The target is a GGDEF domain-containing protein from Arcobacteraceae.

Target sequence: MFNGDYAVVFYDIDHFKNINDKYGHNCGDAVLKSFAGILKNLTRKEDVIARYGGEEFIALINYQDEIEVERYVKRVKKALSNSNFIYKEANIKLKFSAGVTYRNKYNSFQEAKKRADELLYEAKHKGRDRIILDNGTEI

Starting minibinder: MTEAEFNALPPRQQDFLAHIAEAYPEGQDLILIVMPPDPSAPMQVYEGEDARRAARLIRRIARRRRAR

In silico complex, binder last:
């Protein structure tokens, strides 16, 4: 009955500007495609992922049990930590920050999205390389 | 993306995509990765000009629905 059985996830690639500055924009584009590929490989039926800005991604992640969302973002973090992104001669380790809200805690998608963005901002300012959920969990 | 493809998506996907398309300020950096409801159907990826066209289509549909 409720449209609140999905999570909103905002991702931001840590230090993406540094990658562009050091290796050029073609490398940055390859990094974005690689990150999108990891997200794509881990998405499930009826999920949606959008690249929303330069290095920001937003996702709609469906779930039946809220723990599924925590498991999903942990898998993304693990998949990225196990990856080496090679561009020409560069070997780049990628990290990300993320904010996660469970849609059903909010009166609207806009409120859930705004809160996820605030949590992403907090993750970045706590030192990056972390995921903050609206239930107090930090990964 | 065609209008028929968009209309075939589950309502929550349609609403999410409409929100993203309407908030999308320039259309130049948008990438859409959509998992269709049919598990045998391939993942749909829109980037570059394809993403811009999809966003314009989605915005047009959303405006039409509001205007009735």
């Amino acid at each position: 009955m409720f449209n609140g059985d999905y999570a909103v996830v905002f991702y931001d690639i840590d230090h993406f500007k540094n990658i562009n500055d050091k290796y050029g924009h073609n490398c940055g584009d390859a990094v974005l495609k690689s990150f999108a590929g990891i997200l794509k490989n881990l998405t499930r039926k009826e999920d949606v992922i959008a690249r929303y800005g330069g290095e920001e991604f937003i996702a709609l992640i469906n779930y039946q049990d809220e723990i599924e969302v925590e498991r999903y973002v942990k898998r993304v973090k693990k998949a990225l930590s196990n990856s080496n992104f090679i561009y020409k001669e560069a070997n780049i380790k990628l990290k990300f920050s993320a904010g996660v809200t469970y849609r059903n805690k909010y009166n609207s998608f806009q409120e859930a999205k705004k809160r996820a963005d605030e949590l992403l901002y907090e993750a970045k300012h706590k030192g990056r390389d972390r995921i903050i959920l609206d239930n107090g969990t930090e990964i | 993306m065609t209008e028929a493809e968009f209309n075939a998506l589950p309502p929550r996907q349609q609403d999410f995509l409409a929100h993203i398309a309407e908030a999308y300020p320039e259309g130049q950096d948008l990438i859409l990765i959509v998992m269709p409801p049919d598990p045998s159907a391939p993942m749909q990826v829109y980037e570059g000009e394809d993403a811009r066209r999809a966003a314009r289509l989605i915005r047009r549909i959303a405006r039409r629905r509001r205007a009735r």

Every structure and binding outcome here comes from computation, not measurement.

The starting binder is the first template, the design to beat. Histidine goes in place of its Phe16, which lies against target Val48, Ile58, Ala59, Leu60 and Phe109, and methionine in place of its His19, which meets target Phe109 and Gln110. The pair is predicted to impair binding. No reliable complex emerges, perhaps because histidine is too polar for this hydrophobic patch.

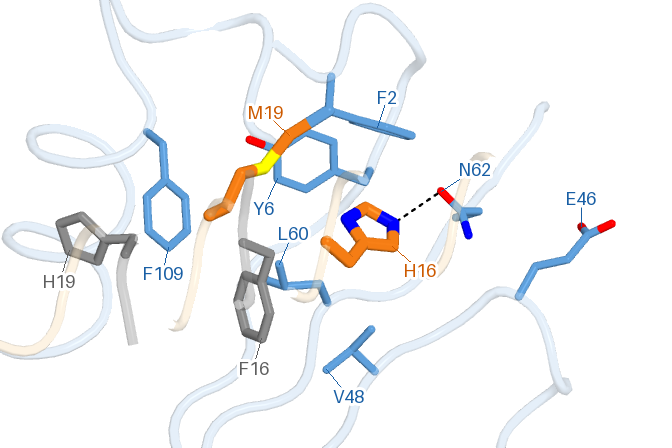
Histidine and methionine (orange) in place of Phe16 and His19 (gray), with target Val48, Leu60 and Phe109 (blue). The close-ups each come from a single predicted structure, whose polar contacts are dashed; the text goes by what most predictions agree on, which may be fewer bonds.

The next design has tyrosine in place of Phe16, glutamine in place of Ile20, which touches target Tyr52 and Ile58, and arginine in place of Pro39, which lacks a steady partner. A far weaker binder is expected. Its placement is uncertain; glutamine may suit isoleucine's largely nonpolar surroundings poorly.

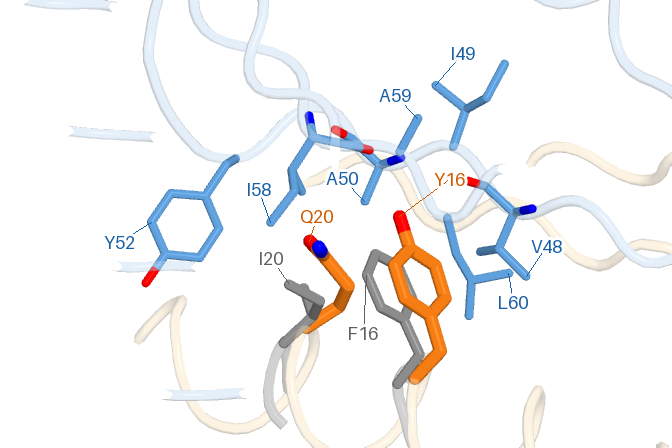
Tyrosine and glutamine in place of Phe16 and Ile20, overlaid on the template's pose, with target Tyr52 and Ile58.

Tyrosine in place of Phe16 returns, with histidine in place of Pro37, a neighbour of target Glu46. Predicted binding hardly changes, and the template stays. Tyr16 keeps target Val48 and Leu60 and hydrogen-bonds to Asn62, while His37 bonds to Glu46. A similar ring seems tolerable, at least in this pairing.

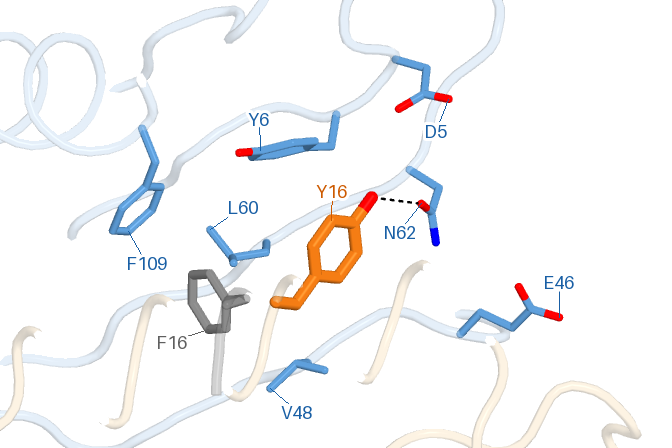
Tyrosine in place of Phe16, with target Val48, Leu60 and Asn62.

Valine in place of Ile20 shortens the side chain facing target Tyr52 and Ile58, alongside glutamine in place of binder Glu47, which grazes target Lys33. The modelled interface deteriorates sharply. No dependable arrangement remains to explain why, though valine may reach its partners less well.

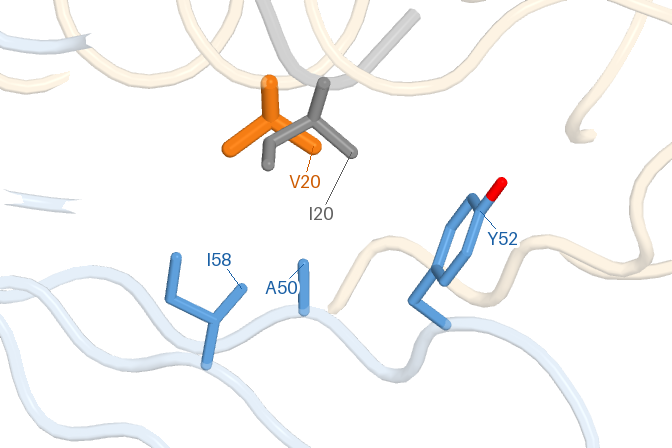
Valine in place of Ile20, with target Ala50, Tyr52 and Ile58.

Binder Met35 lies along the target from Thr43 to Glu46 and pairs with the Asp47 backbone. Tyrosine in its place, with aspartate in place of Pro37, is expected to hurt. The binder cannot be placed with confidence; the ring may crowd this stretch, or aspartate may repel target Glu46.

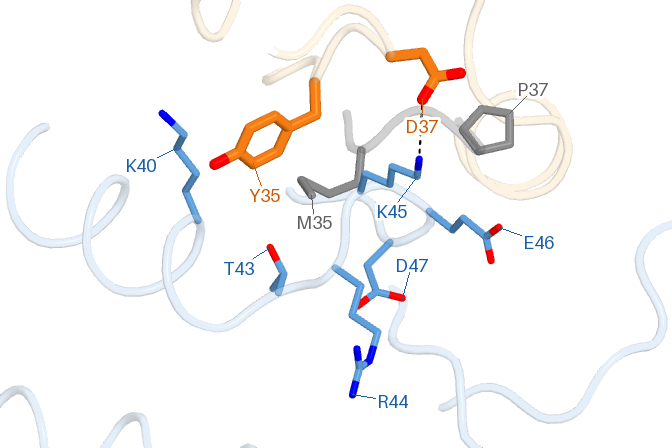
Tyrosine and aspartate in place of Met35 and Pro37, with target Thr43 to Asp47.

Glycine in place of the same Met35 accompanies asparagine in place of Tyr24, which brushes target Tyr52. This design is expected to be a much stronger binder and becomes the template. Both new residues touch the target only lightly, but binder Asp29 gains target Arg51, and binder Pro36 and Pro39 reach Lys45. Shedding bulk at either site may let the binder settle better.

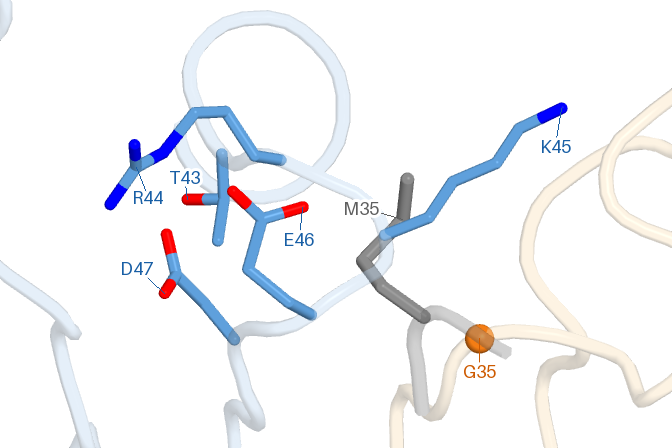
Glycine in place of Met35, with target Thr43 to Asp47.

Binder Gln13 bonds to the target's Glu46 backbone and touches Val48, while binder Asp29 forms a salt bridge with Arg51. Tryptophan in place of Gln13, glutamine in place of Phe16 and glutamate in place of Asp29 are predicted to diminish binding greatly. The complex is unresolved, plausibly through losing a hydrogen bond and aromatic packing together.

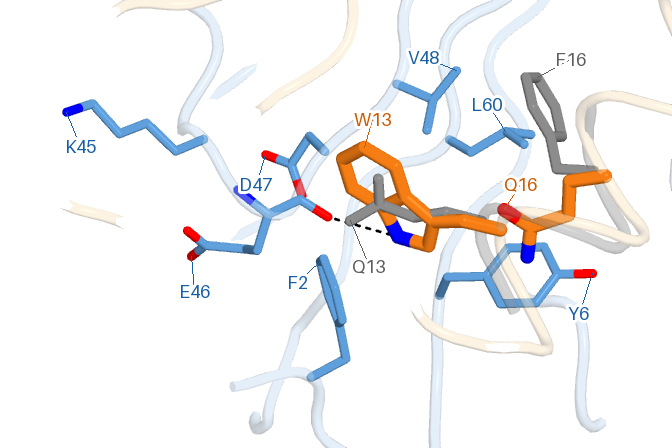
Tryptophan and glutamine in place of Gln13 and Phe16, with target Glu46, Val48 and Leu60.

Another design puts glycine in place of Asp29 and glutamine in place of Met43, which rests on target Lys40 and Lys45. The prediction is about level, and neither mutation is kept. Gly29 loses the salt bridge but retains a backbone bond to target Arg51; a new bond from Gln43 to target Thr43 may compensate.

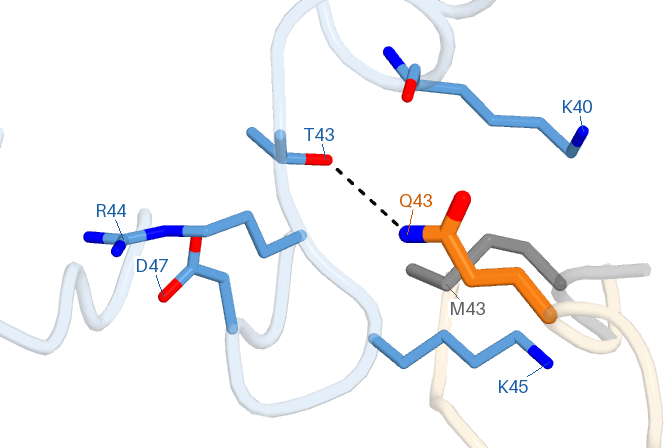
Glutamine in place of Met43, with target Lys40, Thr43 and Lys45.

Isoleucine goes in place of both Phe16, on the hydrophobic patch, and Leu32, which skims target Ile49 and Ala50. This is expected to hurt badly. Ile32 makes the same light contacts, but Ile16 retains only target Val48 and Leu60, suggesting that it cannot cover the ring's footprint.

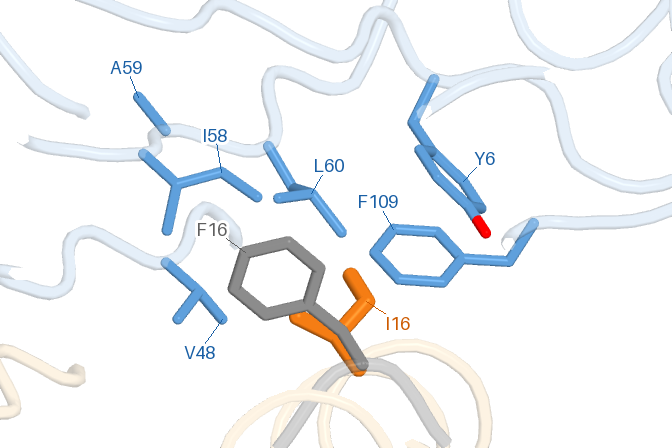
Isoleucine in place of Phe16, with target Val48, Ile58, Leu60 and Phe109.

Leucine in place of both Pro10, now without a steady partner, and Ala23, against target Tyr52, joins glutamine in place of Met43. The modelled interface improves, and all three enter the template. Leu10 reaches target Glu46, Leu23 stays on Tyr52, and Gln43 bonds to the Lys40 backbone. The leucines may add useful packing, though no mutation is tested alone.

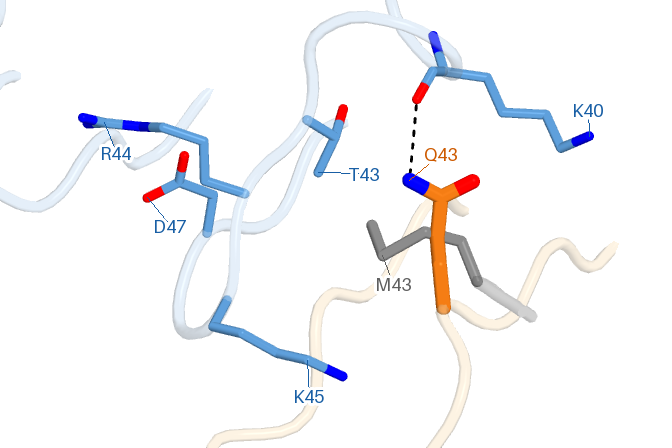
Glutamine in place of Met43, with target Lys40 and Thr43.

Next come glutamate in place of Gln28, which has no lasting target contact, and asparagine in place of Gly35, whose backbone now pairs with target Glu46 and Asp47. They are predicted to boost binding and are carried forward. Glu28 remains unengaged, whereas Asn35 keeps the pairing and adds bonds to target Thr43 and the Asp47 backbone. A short amide appears to fit this polar stretch.

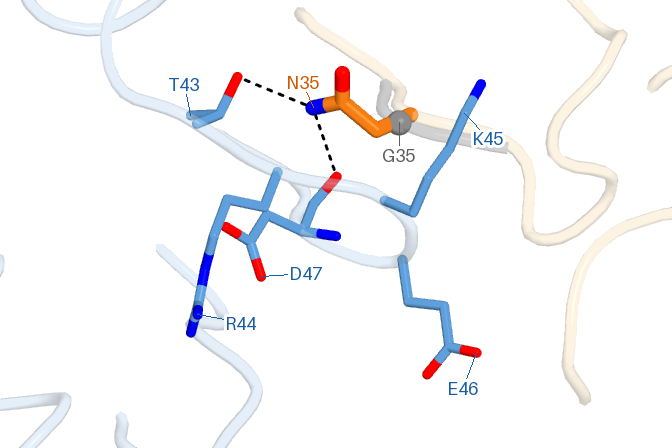
Asparagine in place of Gly35, with target Thr43, Glu46 and Asp47.

Binder Leu17 touches target Val48, and binder Ile33 lies against Lys40 and Ile49, pairing with the latter's backbone. With glycine in place of Leu17 and tyrosine in place of Ile33, a much weaker binder is expected. No trustworthy pose results; glycine may loosen the helix, and tyrosine may obstruct strand pairing.

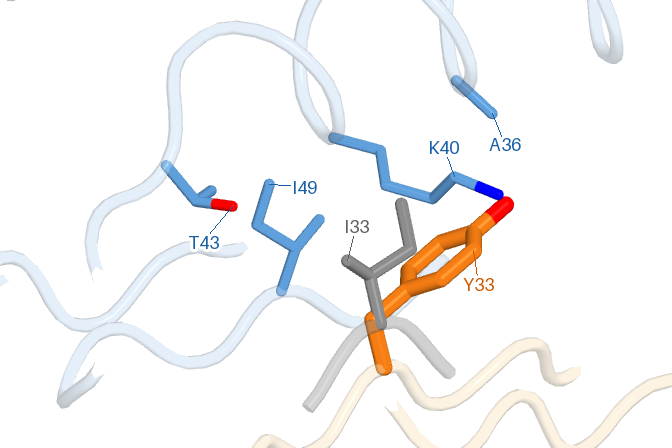
Tyrosine in place of Ile33, with target Lys40 and Ile49.

Tryptophan in place of Phe16 is combined with phenylalanine in place of Leu30, on target Tyr52, and asparagine in place of Gln43, bonded to target Lys40 and Thr43. The modelled interface deteriorates markedly. Phe30 adds target Arg51, but Asn43 loses both bonds, and Trp16 gains target Tyr6 while leaving Ala50, Ile58, Ala59 and Phe109. Tryptophan may be too large, and asparagine too short.

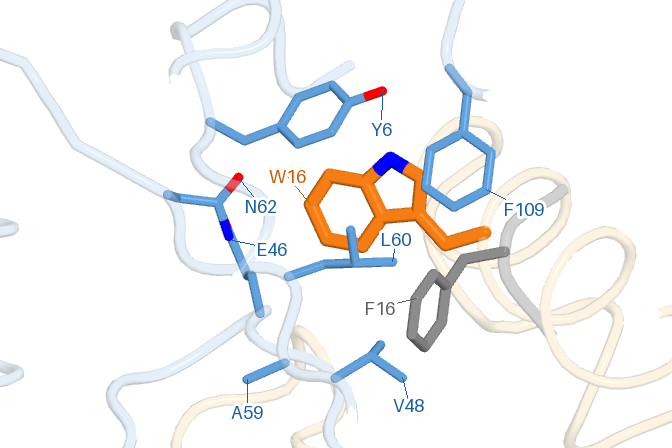
Tryptophan in place of Phe16, with target Tyr6, Val48 and Leu60.

Phenylalanine in place of Leu10, beside target Glu46, and histidine in place of Ile31, against target Arg51, are predicted to impair binding severely. His31 keeps the backbone bond to Arg51 without the packing. Phe10 moves onto target Val48, which binder Phe16 loses, so the rings may compete.

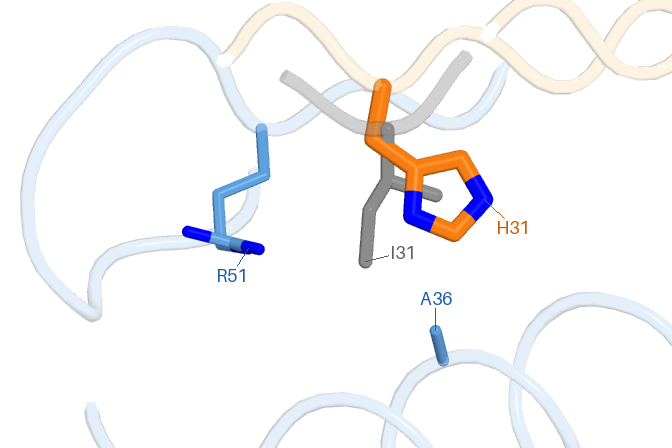
Histidine in place of Ile31, with target Ala36 and Arg51.

Three mutations affect residues bonded to the target backbone between Glu46 and Ile49: aspartate in place of Gln13, leucine in place of Ile33 and glutamine in place of Asn35. They are expected to hurt greatly. The geometry becomes uncertain; aspartate may repel target Glu46, and the reshaped strand residues may fit poorly.

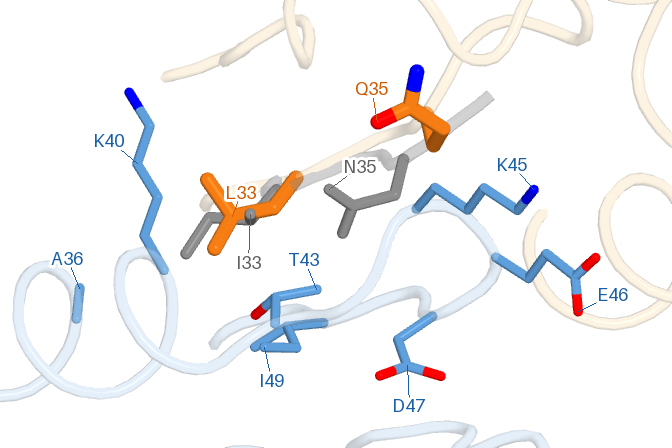
Leucine and glutamine in place of Ile33 and Asn35, with target Lys40, Thr43 and Ile49.

Tyrosine in place of Asn24, now bonded to the target's Tyr52 backbone, accompanies aspartate in place of Asn35. The result is expected to be a far weaker binder. Tyr24 packs without that bond, and Asp35 forms a salt bridge with target Lys40 but loses the bonds to Thr43, Glu46 and Asp47. Charge pairing apparently cannot replace these hydrogen bonds.

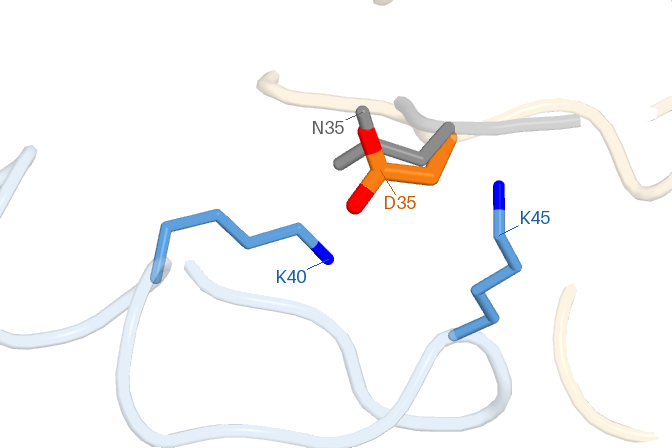
Aspartate in place of Asn35, with the template overlaid on the new pose beside target Lys40 and Lys45.

With tyrosine in place of Leu10, by target Glu46, and leucine in place of Phe16, on the hydrophobic patch, the modelled interface deteriorates steeply. Tyr10 bonds to target Lys45, but Leu16 misses Ala50, Ile58, Ala59 and Phe109, and binder Arg12 and Gln13 lose their bonds to Glu46. The helix may be seated differently.

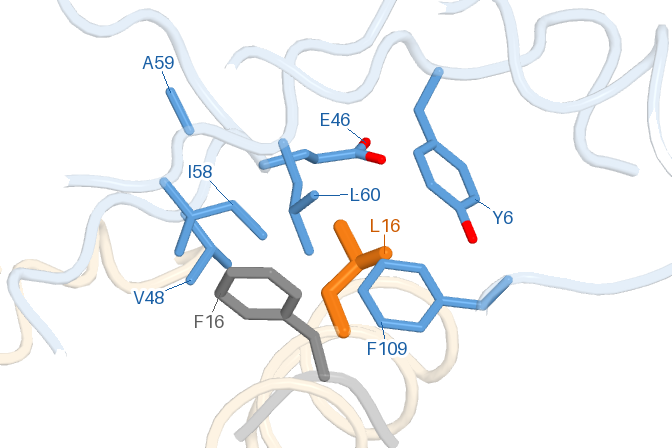
Leucine in place of Phe16, with target Val48, Ile58 and Phe109.

Methionine goes in place of Leu32, on target Ala50, and asparagine in place of both Pro36, which grazes target Lys45 and Glu46, and Asp38, whose backbone bonds to Lys45. This is predicted to diminish binding. Met32 and Asn36 make only faint contact, Asn38 disengages, and binder Asp29 loses its backbone bond to Arg51. Small losses probably accumulate.

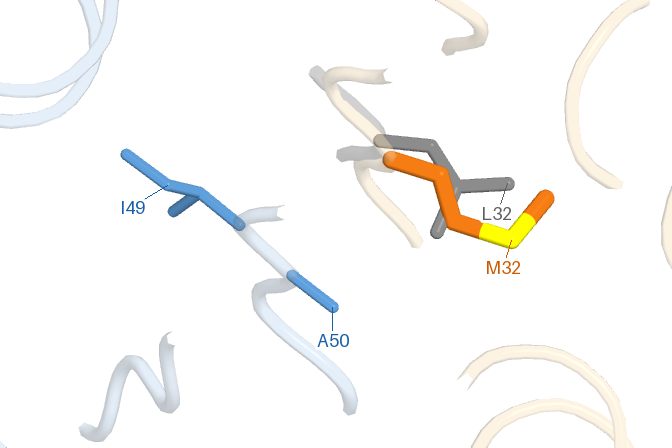
Methionine in place of Leu32, with target Ile49 and Ala50.

Lysine in place of Pro11, which has no steady partner, comes with tryptophan in place of Gln13, beside target Glu46 and Val48. The pair is expected to hurt severely. As with the earlier Trp13 design, no convincing complex forms, suggesting that the bulky ring cannot stand in for glutamine.

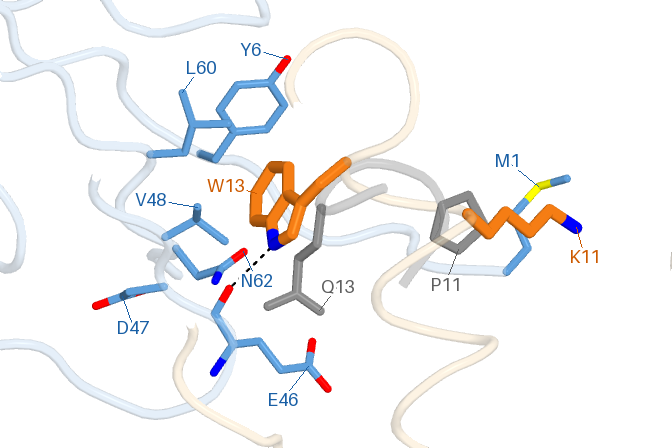
Tryptophan and lysine in place of Gln13 and Pro11, with target Glu46 and Val48.

The best design overall carries Leu10, Leu23, Asn24, Glu28, Asn35 and Gln43. Its interface is confidently modelled, and it is expected to be a much stronger binder than the start.

Final sequence: MTEAEFNALLPRQQDFLAHIAELNPEGEDLILIVNPPDPSAPQQVYEGEDARRAARLIRRIARRRRAR

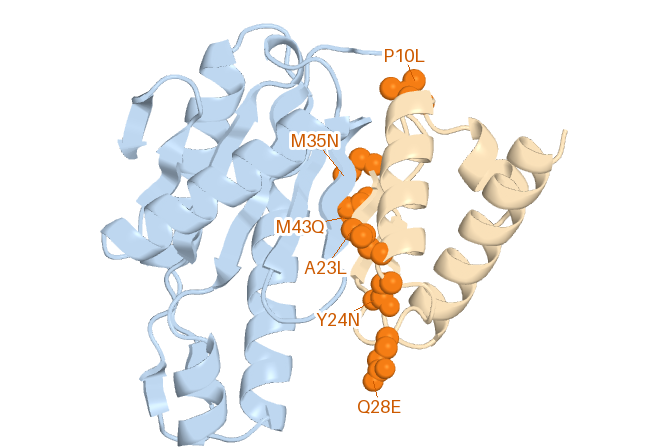
The final complex, with the target pale blue, the binder pale orange and mutated side chains as orange spheres.

Against this target, the predictions favor a helix covering the hydrophobic patch around Val48, Leu60 and Phe109. Binder Phe16 covers it most fully. Tyrosine appears tolerable there, whereas designs with aliphatic residues, tryptophan, histidine or glutamine fare worse, always alongside other mutations. The favored helix also keeps Gln13 for the target's Glu46 backbone, and nonpolar Leu17, Ile20 and Leu23 toward target Val48 and Tyr52.

They also favor a binder strand paired with the target backbone from Glu46 to Arg51, with isoleucines at binder positions 31 and 33 and a small, neutral residue at 35, preferably asparagine. Binder Asn24 and Gln43 supply flanking amides that bond to target Tyr52, Lys40 and Thr43. The changes to avoid, on these predictions, are bulk or negative charge at binder positions 13 and 35, aromatic rings at 10, and smaller or polar side chains at 17 and 20.